The starting design is a 123-residue nanobody that sits against ATP synthase subunit F from Thermoproteota, using both its CDR loops and one face of its framework.

The target sequence is MAARRVVVVADTYTVYAFRLLGVEGYSVNSPREAARVVESLIPREDVGLVLLSAEYFDEAREAVDRFRRARSDAVIARLPTVREPGRPMDVQRELLRALGMG

The nanobody starts as QVQLQESGGGLVQAGGSLRLSCAASGQTSSINSMGWFRQAPGKEREFVALISLSSGKTYYADSVQGRFTISRDNAETTVYLQMNSLKPEDTAVYYCAAFVILRGLLVGLTFYWGQGTQVTVSS

Predicted starting complex, target first:
Amino acid sequence: MAARRVVVVADTYTVYAFRLLGVEGYSVNSPREAARVVESLIPREDVGLVLLSAEYFDEAREAVDRFRRARSDAVIARLPTVREPGRPMDVQRELLRALGMG
Amino acid sequence: QVQLQESGGGLVQAGGSLRLSCAASGQTSSINSMGWFRQAPGKEREFVALISLSSGKTYYADSVQGRFTISRDNAETTVYLQMNSLKPEDTAVYYCAAFVILRGLLVGLTFYWGQGTQVTVSS
């Protein structure tokens, strides 16, 4: 069995929080950027789970749908907004919440 | 490397119950959480349930909440999915997944799929 990677596509703060825990991330500032990154992940056969910030998910729906059609072996899920000033991010909890929202 | 082996799939009548098992082998001490995804023909693979191996906390998709229960064997790296009140829409191949957090490496969070076990719920 081949190991699969988890990738986060979100705002810079969220990406940096995930990167501190060893999760590959792509910082985006708009739904258009998010869509481009999601589409660029389609040929990444080592990627098995994409966490896309919920704030971009609906507006990037076309790219999400293309990813899903092209990658039936993978999952793309909403990552709930996690900006809580003064609290450290719990990456494991947010991963599990994103999976439960999919 | 981690290997996952699912078992327990089969044919069951609507309203019935079925229990899936997933045994992990290989480098199992690195596994952070384990769970189940499913994929019906022509549909995307979707999350079903997950359990943290460190805390025992469980998570469920809305579509199975209250009907399915994930649990683990404390002595071995094996998880179970108890599926009650089964419906025809639960028909799918069920895949076990294991999530591993790699530290100090270029590689981020990784996970493994099993080969899948077929669950068919007839009406």
């Amino acid at each position: 069995m081949a190991a699969r990677r988890v990738v986060v596509v979100a705002d810079t703060y969220t990406v940096y929080a995930f990167r501190l825990l060893g999760v590959e991330g792509y910082s985006v500032n708009s739904p258009r950027e998010a869509a481009r990154v999601v589409e660029s992940l389609i040929p990444r056969e080592d990627v098995g789970l994409v966490l896309l910030s919920a704030e971009y998910f609906d507006e990037a729906r076309e790219a999400v749908d293309r990813f899903r059609r092209a990658r039936s072996d993978a999952v793309i899920a909403r990552l709930p907004t996690v900006r809580e000033p003064g609290r450290p991010m719990d990456v494991q909890r947010e991963l599990l919440r994103a999976l439960g929202m999919g | 490397q981690v290997q996952l082996q699912e078992s327990g799939g089969g044919l069951v009548q609507a309203g019935g119950s079925l229990r899936l098992s997933c045994a992990a082998s290989g480098q199992t001490s690195s596994i952070n959480s384990m769970g189940w995804f499913r994929q019906a023909p022509g549909k995307e693979r979707e999350f079903v349930a997950l359990i943290s191996l460190s805390s025992g906390k469980t998570y469920y998709a809305d579509s199975v909440q209250g009907r399915f229960t994930i649990s683990r064997d404390n002595a071995e790296t094996t998880v179970y999915l108890q599926m009650n009140s089964l419906k025809p829409e639960d028909t799918a191949v069920y895949y076990c997944a294991a999530f591993v957090i790699l530290r100090g490496l270029l590689v981020g969070l990784t996970f493994y799929w099993g080969q899948g076990t077929q669950v068919t719920v007839s009406s």

Residues are numbered sequentially along each chain, without an antibody scheme. The binder's CDR3 runs beside the target strand containing R4 and V6, CDR1 and CDR2 meet the target helix at Q92 and L96, and the framework reaches target R68, V75 and L99. Both the structures and the changes in binding come from computer predictions for each variant, not from measurements.

What happens with F to Y at position 99, where the binder's ring rests against target L95 and L99? The substitution is predicted to diminish binding. No reliable pose emerges, but the added hydroxyl may be unwelcome among these greasy side chains.

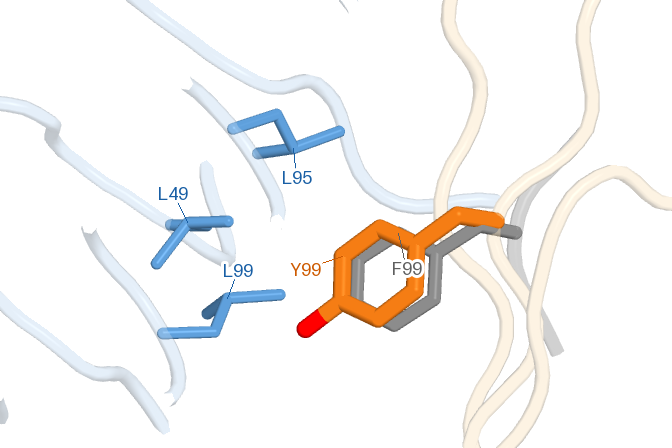
F to Y at position 99, with the old side chain in gray, the new one in orange, and target L49, L95 and L99 in blue. Here and below, any dashes link polar atoms that lie close in one sampled model; the description keeps to bonds found in a majority of the models.

What about F to I at position 99, together with V to L at position 107, which grazes target R5 and G22? Predicted binding diminishes. The new contacts are uncertain, and the effects of the two substitutions cannot be separated.

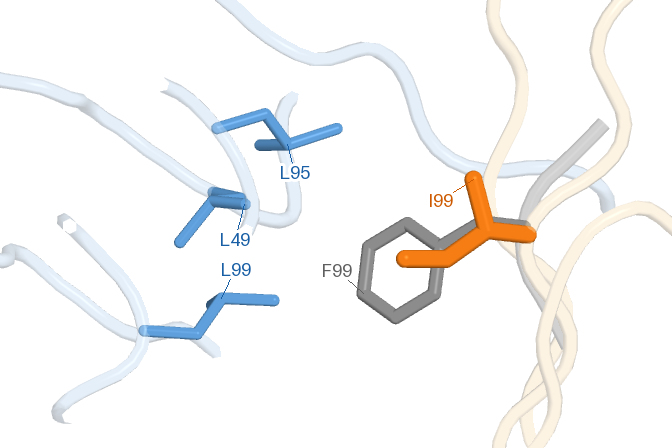
F to I at position 99, beside target L49, L95 and L99.

How does F to P at position 111 fare, replacing a residue that touches target R4, V6, G48 and L49 and shares a backbone hydrogen bond with R4? This design is expected to bind more weakly. Its placement is unclear, though proline lacks a backbone NH and probably pairs poorly with a strand.

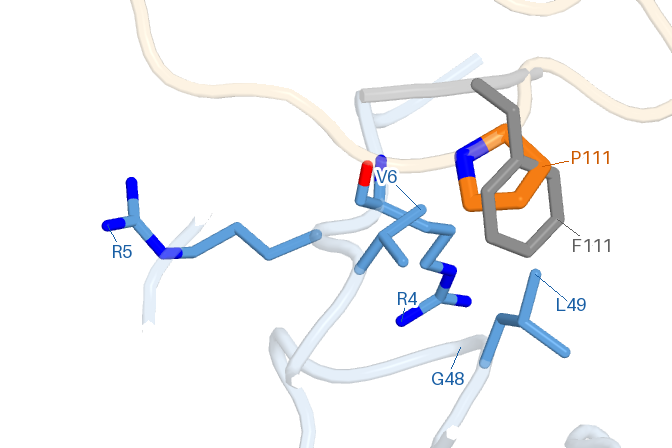
F to P at position 111, laid onto the earlier pose with target R4, R5, V6, G48 and L49.

Does F to L at position 99 suit the pocket by target L95 and L99? It is predicted to diminish binding. With no dependable pose, one can only infer that leucine, although hydrophobic, fills the space less well than a flat ring.

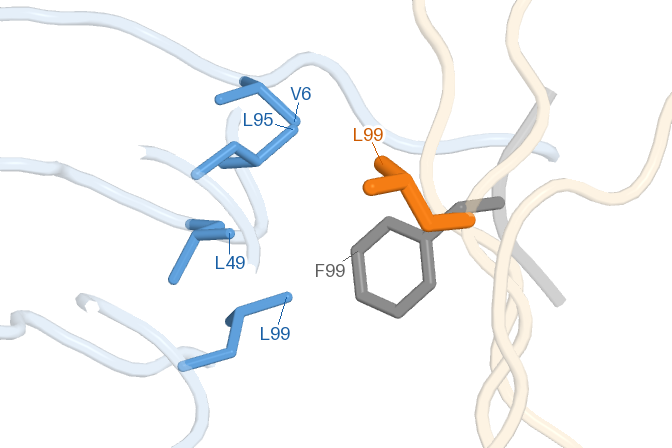
F to L at position 99, among target V6, L49, L95 and L99.

What follows from Y to I at position 112, where the tyrosine lies over target A2 and A3? Modelled binding falls below that of the start. The arrangement is unresolved, but a branched side chain may cover these small residues less well.

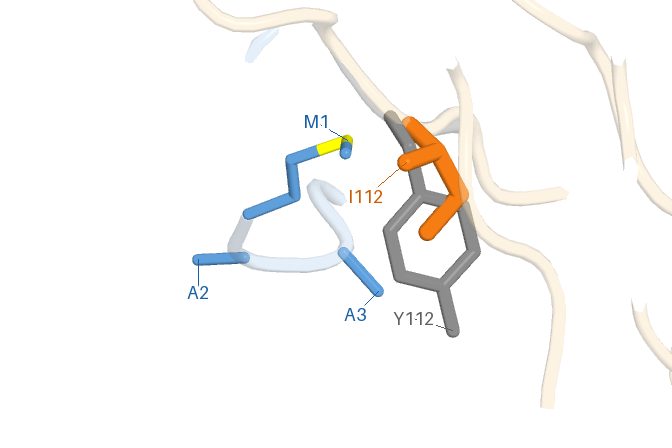
Y to I at position 112, near target M1, A2 and A3.

How about F to M at position 99, facing target L95 and L99, paired with V to L at position 107, near target R5 and G22? The pair is predicted to diminish binding, and gives no trustworthy pose. Losing the ring could matter, although the design does not isolate it.

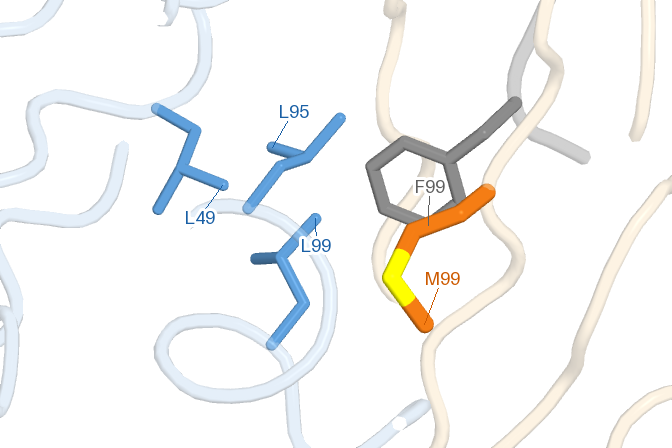
F to M at position 99, with target L49, L95 and L99.

What does L to P at position 50 do, where the CDR2 leucine leans on target L96? Computed binding diminishes, so the start remains the best design so far. The new geometry is uncertain; proline may distort the binder's strand as well as shorten its reach.

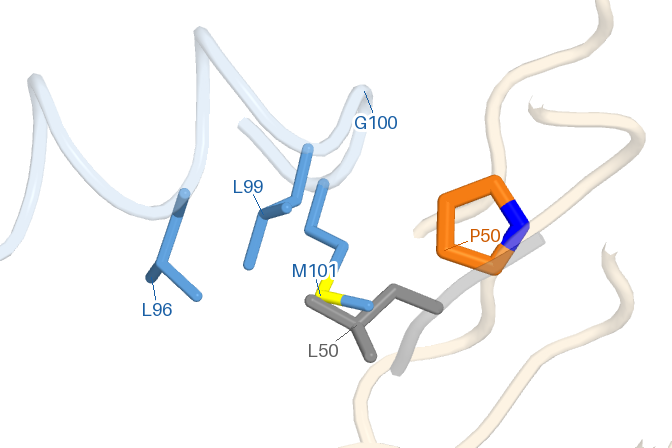
L to P at position 50, near target L96, L99, G100 and M101.

What if N to S at position 32, which hydrogen bonds to target Q92, accompanies L to M at position 50, against target L96? Together they are predicted to boost binding, and both are carried forward. Binder S32 only brushes Q92, while M50 keeps the L96 contact and binder S33 joins it. In the framework, E44 now touches target S72 and R45 forms a backbone hydrogen bond with it, though W113 loses its bond to target D73. Flexible methionine may let the surfaces settle together, but neither substitution can be credited alone.

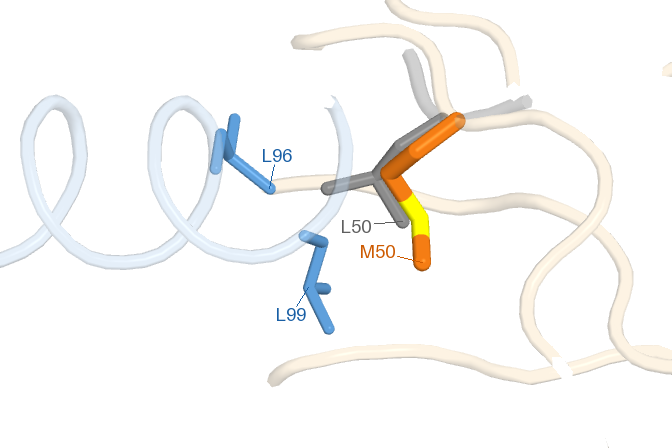
L to M at position 50, beside target L96 and L99.

What is the effect of Y to F at position 59, whose ring lies along target L96 and R97? Predicted binding diminishes sharply relative to the best design so far. Only a hydroxyl is removed, which suggests that it matters, but there is no reliable pose and the earlier contacts do not explain why.

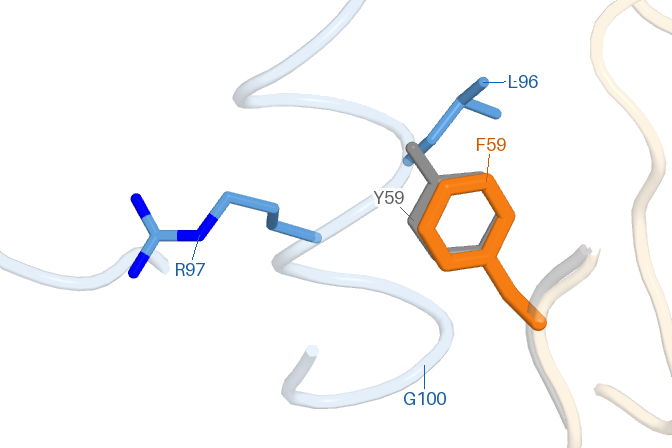
Y to F at position 59, laid onto the earlier pose with target L96, R97 and G100.

How does G to L at position 108 play out, where glycine skims target L21 and G22? The substitution is predicted to diminish binding. Leucine makes the same faint contacts, while binder F111 gains target R5 and binder E44 loses target S72. The extra hydrophobic bulk apparently finds nowhere to bury itself.

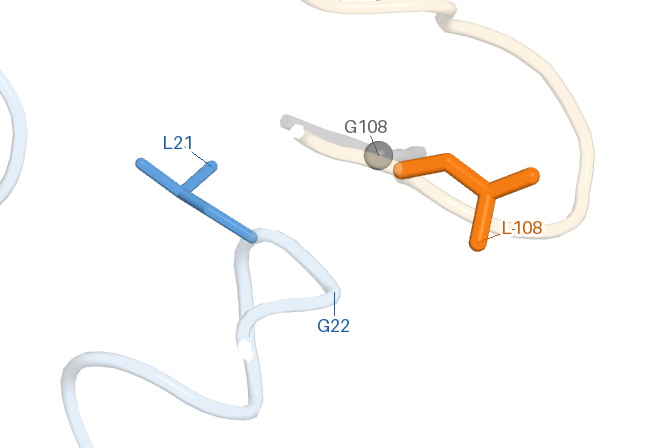
G to L at position 108, next to target L21 and G22.

And S to Q at position 32, where serine just reaches target Q92? Weaker binding is predicted. The longer glutamine still hardly meets Q92. Binder T110 picks up target R4, but the recently gained contacts of binder S33, E44 and R45 disappear, which may account for the decline.

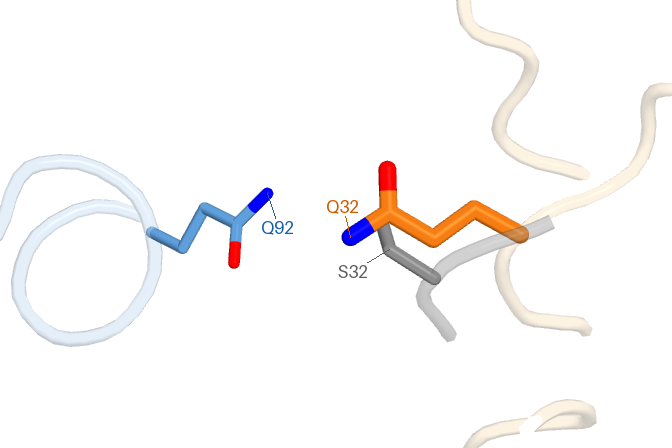
S to Q at position 32, opposite target Q92.

What comes of F to E at position 111, which now engages target R4 through packing and a backbone hydrogen bond? It is predicted to diminish binding greatly. No firm pose shows why, but despite the nearby arginine, a charge may be costly in the nonpolar spot by target G48 and L49.

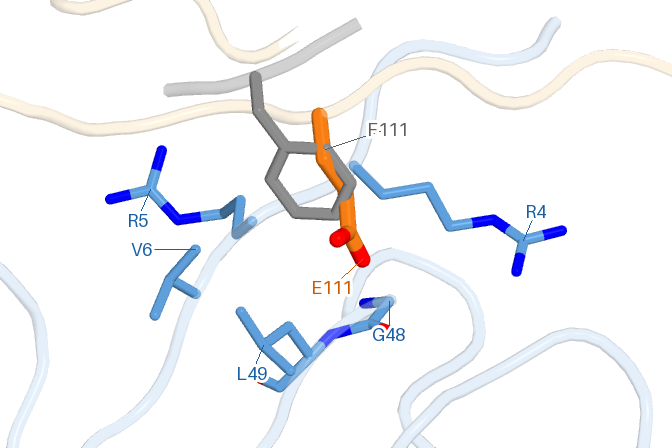
F to E at position 111, with target R4, R5, V6, G48 and L49.

What about S to V at position 33, touching target L96, combined with T to E at position 110, touching target A3? Expected binding drops steeply. The complex cannot be placed with confidence, and either substitution, or both, could be responsible.

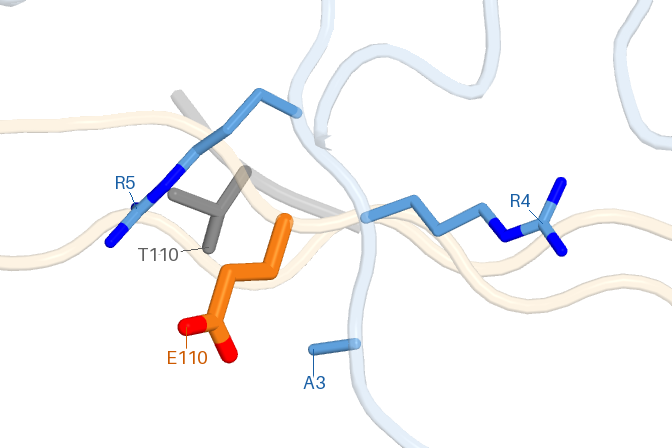
T to E at position 110, near target A3, R4 and R5.

How does G to R at position 108 fare, given glycine's light contact with target L21 and G22? It is predicted to boost binding and joins the best design so far. The contacts do not explain this: the arginine sits near target R5, another positive charge, and binder E44 loses target S72. Perhaps a polar side chain suits this spot better than leucine does.

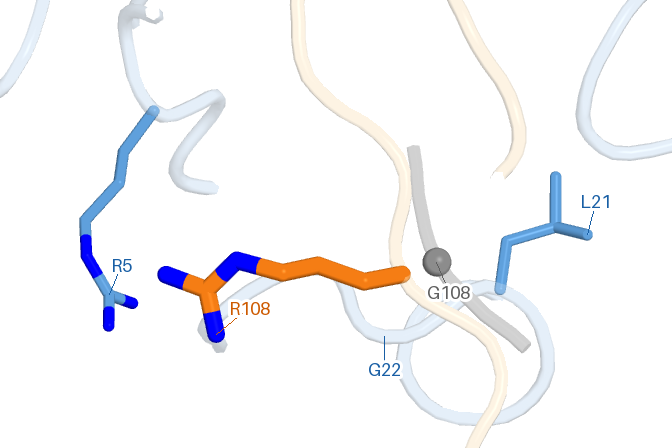
G to R at position 108, with target R5, L21 and G22.

What happens with F to W at position 99, now surrounded by target V6, L49, L95, L96 and L99? A large loss of binding is predicted, with no dependable pose. Tryptophan is probably too big, and the series as a whole suggests a pocket closely matched to phenylalanine.

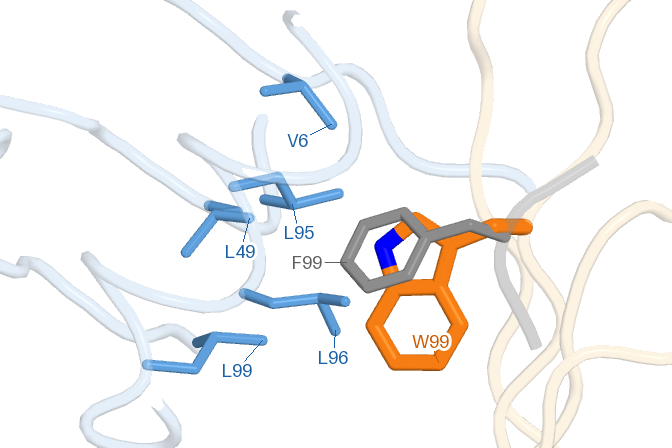
F to W at position 99, among target V6, L49, L95, L96 and L99.

Where does F to L at position 111 lead, with the ring currently against target R4 and G48? Predicted binding gets a boost, and the substitution is kept. Leucine retains the backbone hydrogen bond to R4 and the G48 contact, although packing against R4 is lost and binder Y112 lets go of target A2. Unlike proline or glutamate, it offers both an ordinary backbone and a nonpolar side chain, but its advantage over phenylalanine is not evident from the contacts.

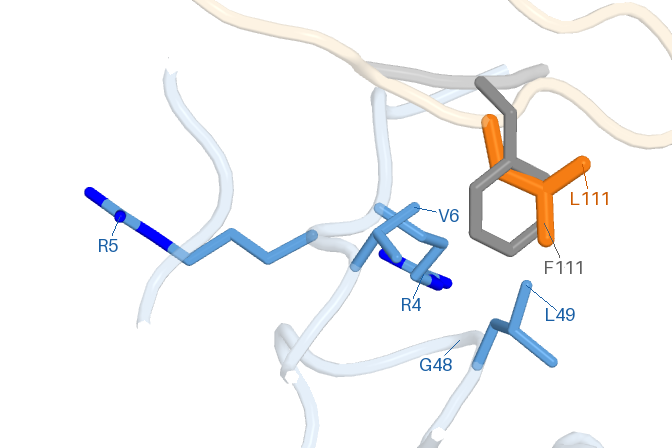
F to L at position 111, beside target R4, R5, V6, G48 and L49.

What of V to S at position 100 with L to I at position 106, two CDR3 sites without lasting target contact? The pair is predicted to boost binding, and both stay. Neither new residue holds onto the target, but binder W113 gains contact with target V75. Any benefit is probably indirect, perhaps through the shape of the loop, and cannot be assigned to either substitution.

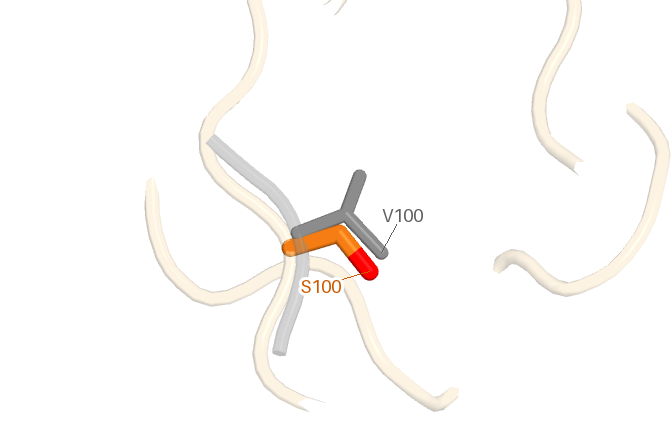
V to S at position 100, with no target residue close enough to draw.

That design is the best overall, and is predicted to bind far better than the start. It carries N to S at position 32, L to M at 50, V to S at 100, L to I at 106, G to R at 108 and F to L at 111.

Its sequence is QVQLQESGGGLVQAGGSLRLSCAASGQTSSISSMGWFRQAPGKEREFVAMISLSSGKTYYADSVQGRFTISRDNAETTVYLQMNSLKPEDTAVYYCAAFSILRGLIVRLTLYWGQGTQVTVSS

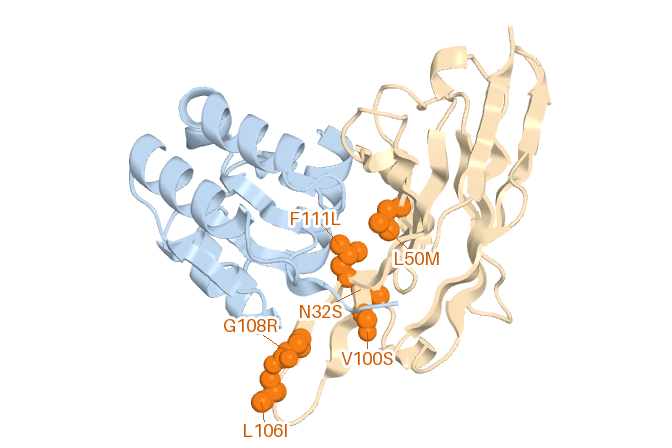
The final complex, with the target in pale blue, the binder in pale orange, and side chains that differ from the start as orange spheres.

For this target, the predictions favor a hydrophobic center built around binder F99, nestled among target V6, L49, L95, L96 and L99. Binder F37, F47 and W113 extend that surface over target V75 and L99, while binder M50 and Y59, with its hydroxyl intact, cover target L96. Binder I101, V107 and L109 gather around target L21. Position 111 does best with a nonpolar residue, leucine among those tried, whose backbone can pair with target R4.

Around that center, the favored design is polar: a small serine at 32 hydrogen bonds to target Q92, binder E44 forms a salt bridge with target R68, and arginine is preferred to glycine or leucine at 108. The predictions argue against replacing binder F99 or Y59, and against proline at 50 or 111, glutamate at 111, glutamine at 32 and isoleucine at 112.